# A nanobody against GlpE, swap by swap

The target is GlpE, a thiosulfate sulfurtransferase from Gammaproteobacteria. The site is the acidic C-terminal stretch of the chain shown, together with a nearby loop and part of a helix.

Target sequence: MSNWTHITADELLPNITEWNIVDIRDGNAFSQGHIPGAFHLTNDNVYDYIHKHDFTTPLVVVCYVGNSSRGAAEVLSNSGFENVYSLDGGMSFWRSAHPNIIEFQDD

Starting nanobody (VHH), 117 residues: DVQLVESGGGVVQPGGSLRLSCVASGYNVSDIREGWYRQAPGKEREKVAHIFSLNIALYADSAKGRFTISRDESKNTVYLQMNSLRPEDTAAYYCRARDSVLGESYWGQGTLVTVSS

Co-folded model of the target and the binder:
Amino acid sequence: MSNWTHITADELLPNITEWNIVDIRDGNAFSQGHIPGAFHLTNDNVYDYIHKHDFTTPLVVVCYVGNSSRGAAEVLSNSGFENVYSLDGGMSFWRSAHPNIIEFQDD
Amino acid sequence: DVQLVESGGGVVQPGGSLRLSCVASGYNVSDIREGWYRQAPGKEREKVAHIFSLNIALYADSAKGRFTISRDESKNTVYLQMNSLRPEDTAAYYCRARDSVLGESYWGQGTLVTVSS
């Protein structure tokens, strides 16, 4: 049973310091700008991420444009996370809506 | 020219408080991402806190619950309020500004914080 749902950039914004955010894009895309506090989730670190994080804290999954994050949200929801969201429009829309709320990897 | 000038460092006993200031010139603090970094003797520089637009703030684990980053646009200044200071907080503290358009970084000269009994 999946408990993931959609979330918009404006709905996420007030929660970005308290919720968990994972970014599933490639390393170059992540380093060139991501939502503040986002964790770069990869195949190499996803097992450790699941086992080191509180399942009750909301978790938002971010991709390029909001498509592949839905599949990832389904997988993470099935892994035990209780409140999983997929960000509508992905990082593409976030950058357009909140261009000054972006963190770089060398921050 | 963009310039950042830190102040407010000093010597304080464990458990004490200091407020660091970073006065900016050549840009508006509301237009740029700003942060505080620190470097202890013999260690690499580490992030302490960042502030974004809408006063969204992120903190390193070592700073959470003790430090608060804030800005005062009327004084073009970013602050780091440091409470419950510990000897391991001893470091040179640097303000960093990052231009949201060009991605360039500007650093202050640093202000020294010493926490010792």

Nothing here is measured: structures and outcomes alike are computed predictions. Numbering is sequential along each chain and follows no antibody scheme.

At the outset, the binder's CDR2 loop lays F52, I56 and L58 over a mostly nonpolar patch that includes target I16, P36 and I101. In CDR3, binder R96 and R98 reach target D106 and D107. Each mutant is made from, and compared with, the best design so far, called the working design.

## CDR2 beside target N100 and I101

The first mutant swaps S to A at position 53, and the predicted consequence is preserved binding. Binder S53 only grazes target N100 and I101, whereas alanine, lacking the hydroxyl, settles against both. The closer contact brings no clear benefit, so the starting sequence remains the working design.

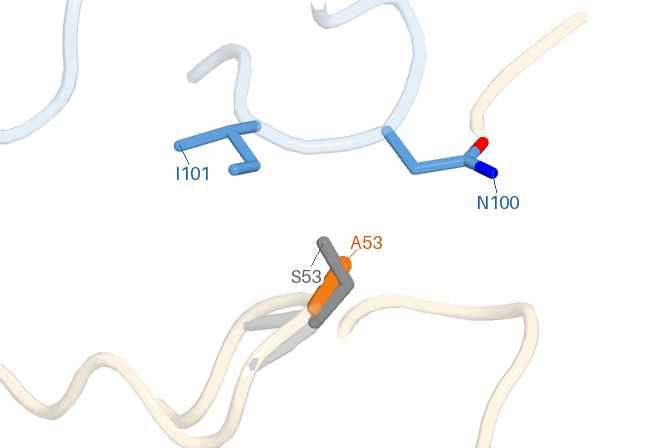
S to A at position 53 beside target N100 and I101, with the old side chain gray, the new one orange and target residues blue. Dashes in these pictures mark polar contacts in a single prediction; the text goes by what most predictions agree on, which may be fewer bonds.

The expected effect of S to V at position 53 is that binding gets much weaker. The mutant cannot be placed reliably on the target, so there are no new contacts to read. Since serine and alanine both fit, valine's branched side chain may be too bulky here. Serine stays.

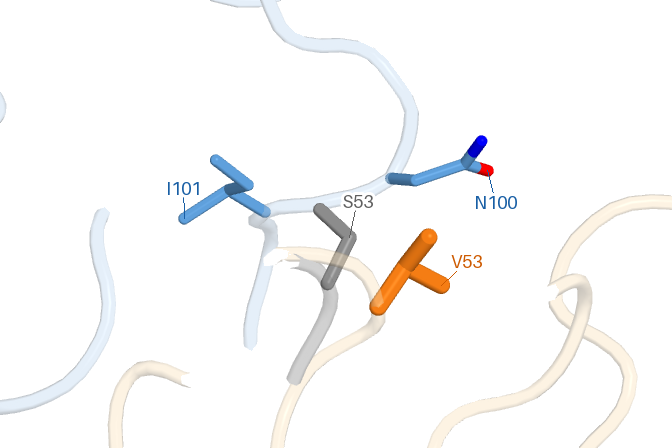
S to V at position 53, laid onto the earlier design's pose, with target N100 and I101.

In the mutant with R to Y at position 33, predicted recognition of the target is better. This CDR1 arginine hydrogen-bonds to the backbone of target I102 and rests on target F104, while tyrosine lies against target D107 instead. Binder R98 takes over the backbone bond and gives up its salt bridge to target D106. Binder H50 and S53 also gain contact with target E103 and N100, respectively, so the benefit may lie in the wider rearrangement. Y33 joins the working design.

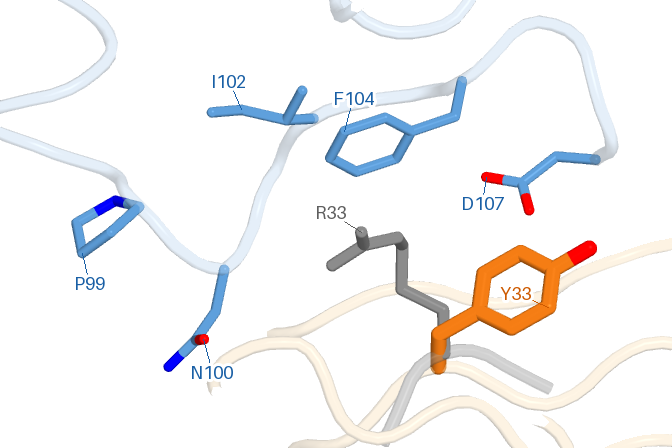
R to Y at position 33, with target P99, N100, I102, F104 and D107.

Swapping H to Y at position 50, in CDR2, greatly weakens predicted binding. Either ring leans on target E103, but the neighbors change. Binder Y33 leaves target D107, and binder R98 loses its bonds to target I102 and D107. A restored bridge from R98 to target D106 and contact between binder S100 and target N100 do not compensate. The larger ring perhaps crowds this area, and the swap is dropped.

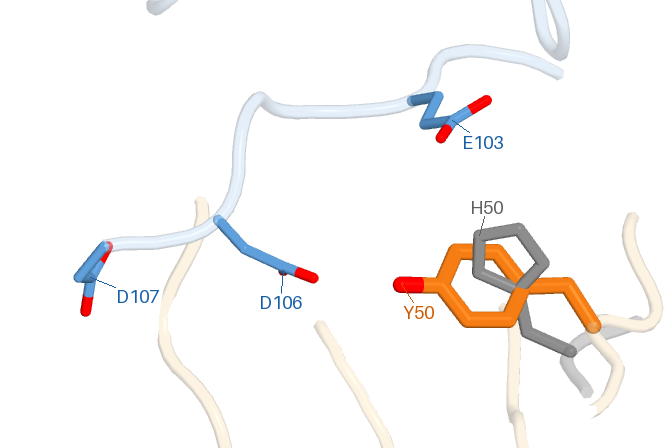
H to Y at position 50, with target E103, D106 and D107.

The expected effect of Y to H at position 33 is weaker binding. Histidine bonds to the backbone of target I102, as the original arginine does. Binder R98 loses that bond and returns to target D106, and binder H50 slips off target E103. This partial reversal suggests that the interface does better when position 33 leaves that backbone to R98. Tyrosine is kept.

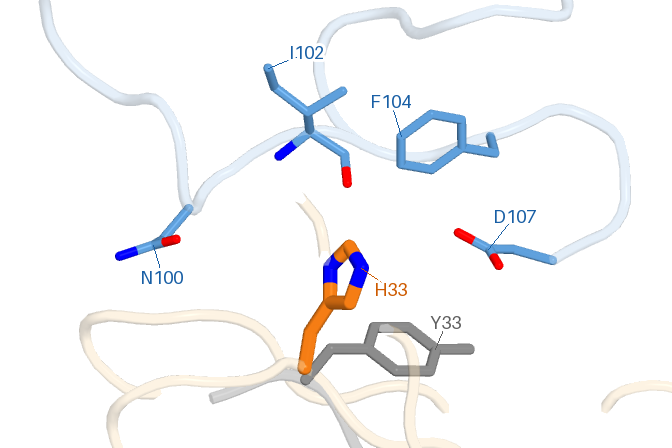
Y to H at position 33, with target N100, I102, F104 and D107.

## The patch around target P36

The next mutant combines Y to Q at position 33, L to I at position 54 and L to I at position 58, and its modelled recognition is far poorer. In the working design, binder Y33 touches target D107, binder L54 touches target I101, and binder L58 touches target T17 and P36. The mutant has no dependable binding geometry. Losing the ring or moving the leucine branches nearer the backbone could each spoil the fit, but the effects cannot be separated. None is kept.

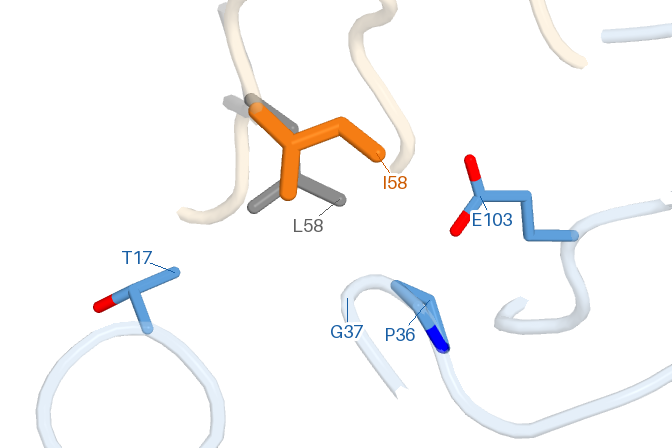
L to I at position 58, with target T17, P36, G37 and E103.

The computed consequence of L to H at position 58 alone is sharply weakened binding. Leucine covers target T17 and P36, while histidine yields no trustworthy complex. A flat, polar ring is plausibly a poor substitute for an aliphatic side chain on this surface. Leucine remains.

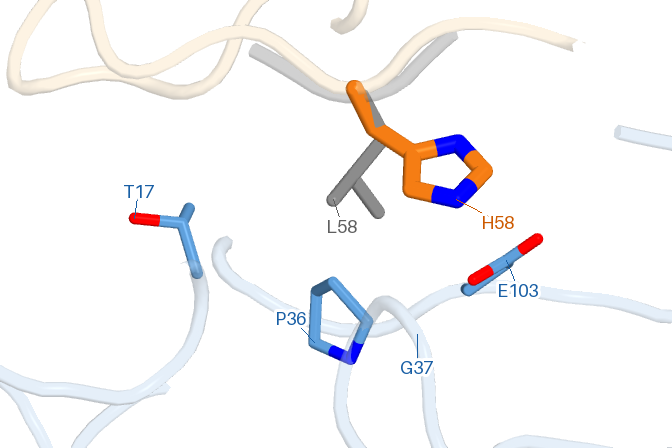
L to H at position 58, laid onto the earlier design's pose, with target T17, P36, G37 and E103.

## The target's carboxylates and the outer part of CDR1

The predicted effect of H to K at position 50 is that binding gets stronger. Histidine only rests against target E103, but lysine forms salt bridges with both E103 and D106. Binder Y33 and framework Y37 leave target D107: Y33 now meets target E103 and bonds to the F104 backbone, while Y37 bonds to target D106. Binder K47 loses its bridge to E103. A slender, flexible cation seems to suit this acidic spot better than either ring, and K50 is carried forward.

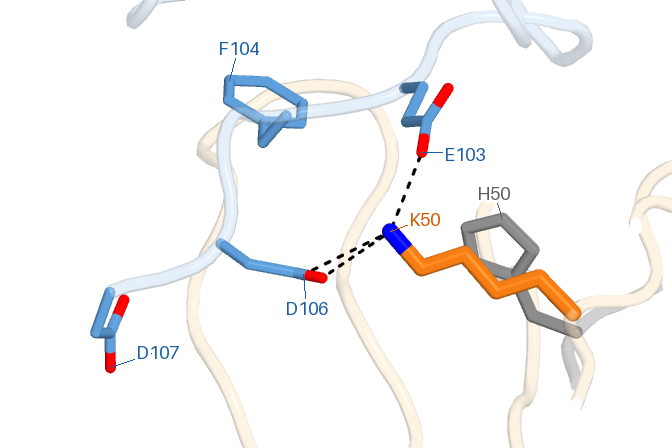
H to K at position 50, with target E103, F104, D106 and D107.

With N to T at position 28, predicted recognition is poorer. Neither residue at this CDR1 position makes lasting contact with the target, yet binder S53 loses a hydrogen bond that it now makes to the target N100 backbone. An effect on loop shape is possible, though direct contacts offer no explanation. Asparagine stays.

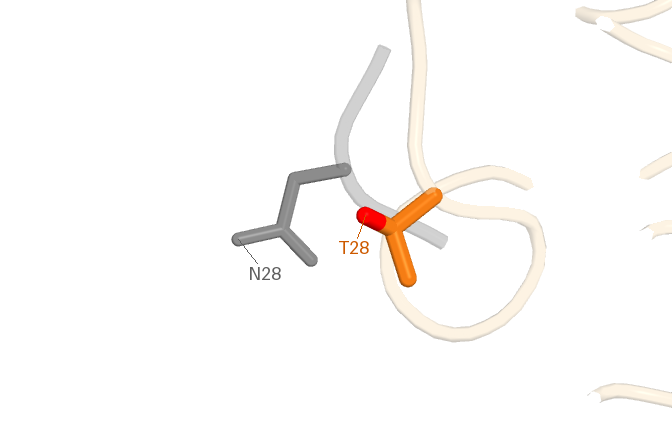
N to T at position 28, with no target residue near enough to draw.

## Around target F104

Swapping V to I at position 101, in CDR3, leaves predicted binding about the same. Both side chains merely brush target F104, so the extra carbon apparently finds little to cover. The working design is unchanged.

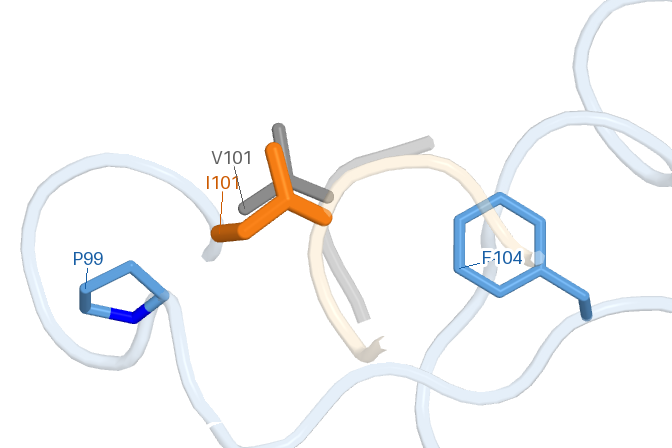
V to I at binder position 101, with target P99 and F104.

The expected effect of R to M at position 98 is much weaker binding. By now binder R98 lies on target F104, bonds to the backbones of F104 and Q105, and pairs with D106. Methionine keeps only the nonpolar contact, and binder S53 also loses its bond to target N100. Arginine's charged, hydrogen-bonding tip appears to be what is missed, and R98 is retained.

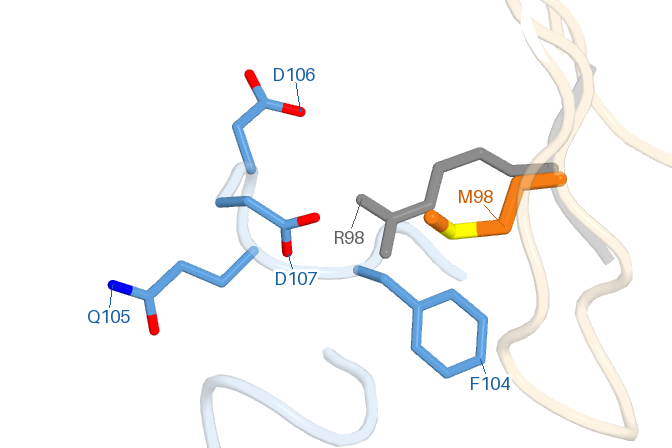
R to M at position 98, with target F104, Q105, D106 and D107.

In the mutant with L to T at position 102, modelled recognition is better. Both residues only skim target F104, so the contacts do not explain the gain. A smaller, more polar side chain may simply suit this edge of CDR3. T102 enters the working design.

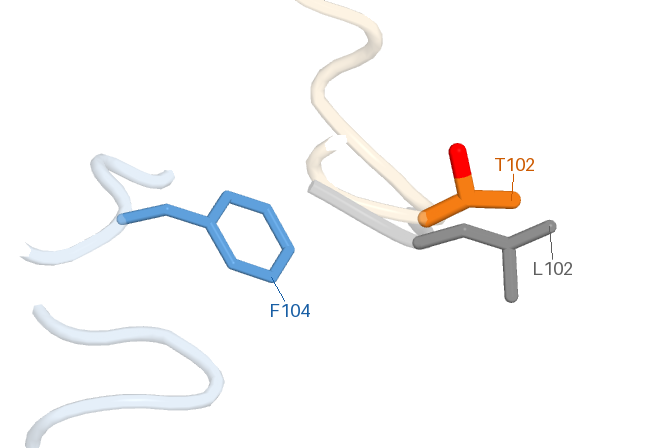
L to T at binder position 102, with target F104.

The predicted consequence of Y to D at position 33 is greatly weakened binding. Tyrosine's contact with target E103 and its bond to the F104 backbone give way to glancing contacts with target N100, I102 and F104. Binder S100 comes off target N100, although binder K47 regains its bridge to E103. Aspartate probably lacks the reach, and its charge may be repelled by the acidic tail. Y33 stays.

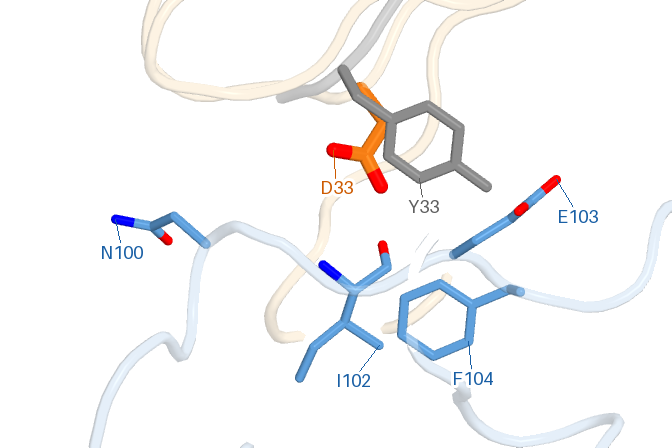
Y to D at position 33, with target N100, I102, E103 and F104.

## The loops facing target P99 to D107

The joint effect of S to A at position 53, D to N at position 99 and V to I at position 101 is that predicted binding gets stronger. Binder A53 sits on target N100 as serine does, and binder N99, like aspartate, hardly reaches target F104. Binder I101 now rests on target P99, whose backbone gains a hydrogen bond from binder S100.

The alanine and isoleucine swaps are each neutral in earlier designs, so it is tempting to credit the removal of a negative charge near an acidic target. However, N99 is never tested alone, and the swaps may depend on one another. All three are carried forward.

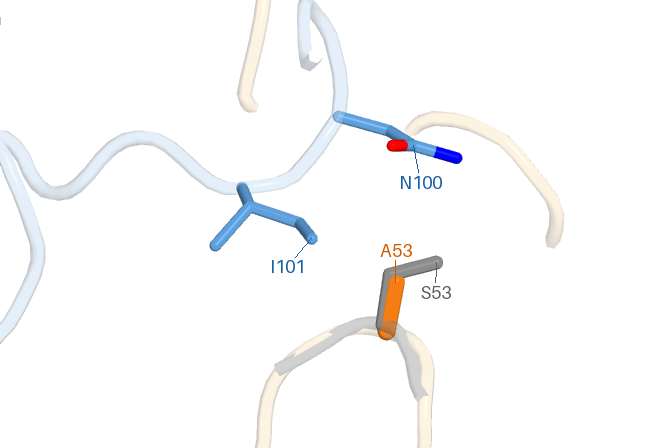
S to A at position 53, with target N100 and I101.

With R to Y at position 98, computed recognition is far poorer. Tyrosine hydrogen-bonds to target D106 but gives up arginine's contact with target F104 and its bond to the Q105 backbone. Binder S100 and I101 also lose their hold on the target's P99 and N100 segment, which suggests that R98 helps position the rest of CDR3. The swap is discarded.

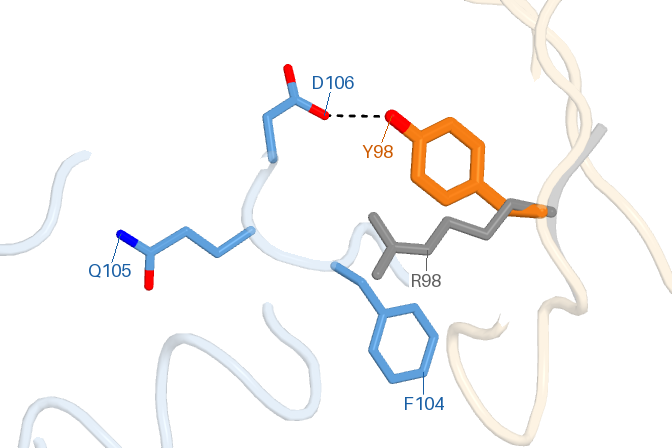
R to Y at position 98, with target F104, Q105 and D106.

Swapping S to P at position 100 severely weakens predicted binding. Proline still touches target N100, but it has neither a hydroxyl nor a backbone NH to donate, and the hydrogen bond to target P99 disappears. Binder I101 leaves P99 too, while binder F52 gains contact with target I102. The missing bond and a stiffer loop may both contribute. Serine remains.

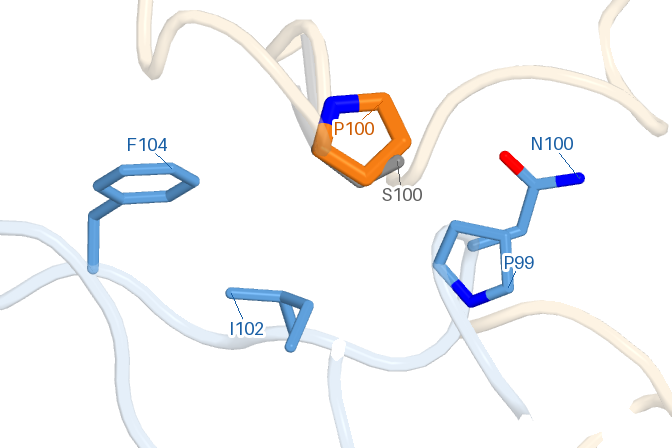
S to P at binder position 100, with target P99, N100, I102 and F104.

Combining R to H at position 96, S to I at position 100 and G to Y at position 103 is expected to make binding much weaker. Binder R96 forms salt bridges with target D106 and D107, whereas histidine only touches D107. Binder I100 stays on target N100 without serine's bond to P99, and binder Y37 and K50 both let go of target D106. New contacts from binder Y103 and Y33 to target F104 seem unable to replace these polar interactions, though no single swap can be blamed. None is adopted.

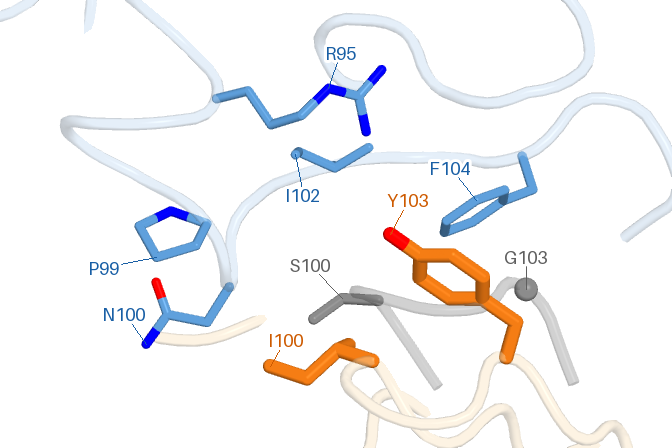
S to I at binder position 100 and G to Y at position 103, with target R95, P99, N100, I102 and F104.

## The whole interface

The best design overall carries Y33, K50, A53, N99, I101 and T102. It is predicted to bind far better than the starting nanobody, and its interface is modelled with confidence.

Final sequence: DVQLVESGGGVVQPGGSLRLSCVASGYNVSDIYEGWYRQAPGKEREKVAKIFALNIALYADSAKGRFTISRDESKNTVYLQMNSLRPEDTAAYYCRARNSITGESYWGQGTLVTVSS

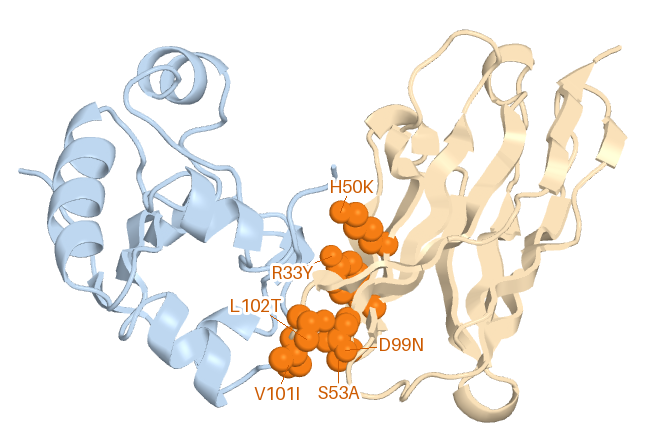
The final complex, with the target pale blue, the binder pale orange and side chains that differ from the start as orange spheres.

The predictions favor long, positively charged side chains facing the target's acidic tail. Binder K50 pairs with target E103 and D106, and binder R96 with D106 and D107, while binder R98 lies on target F104 and bonds to the Q105 backbone. Binder tyrosines complete this network, Y33 bonding to the target F104 backbone and Y37 to target D106.

Beside that charged region, the favored design keeps nonpolar F52, L54, I56 and L58 over target I16, P36 and I101, with a small residue at binder position 53. In CDR3, it has a hydrogen-bonding serine at 100 and a nonpolar isoleucine at 101 against target P99, flanked by neutral, polar residues at 99 and 102.

The predictions argue against aspartate or histidine at binder position 33, tyrosine at 50, valine at 53, histidine at 58 and proline at 100, and against trading arginine at 98 for an uncharged side chain. Even positions away from the target call for care, as threonine at 28 shows.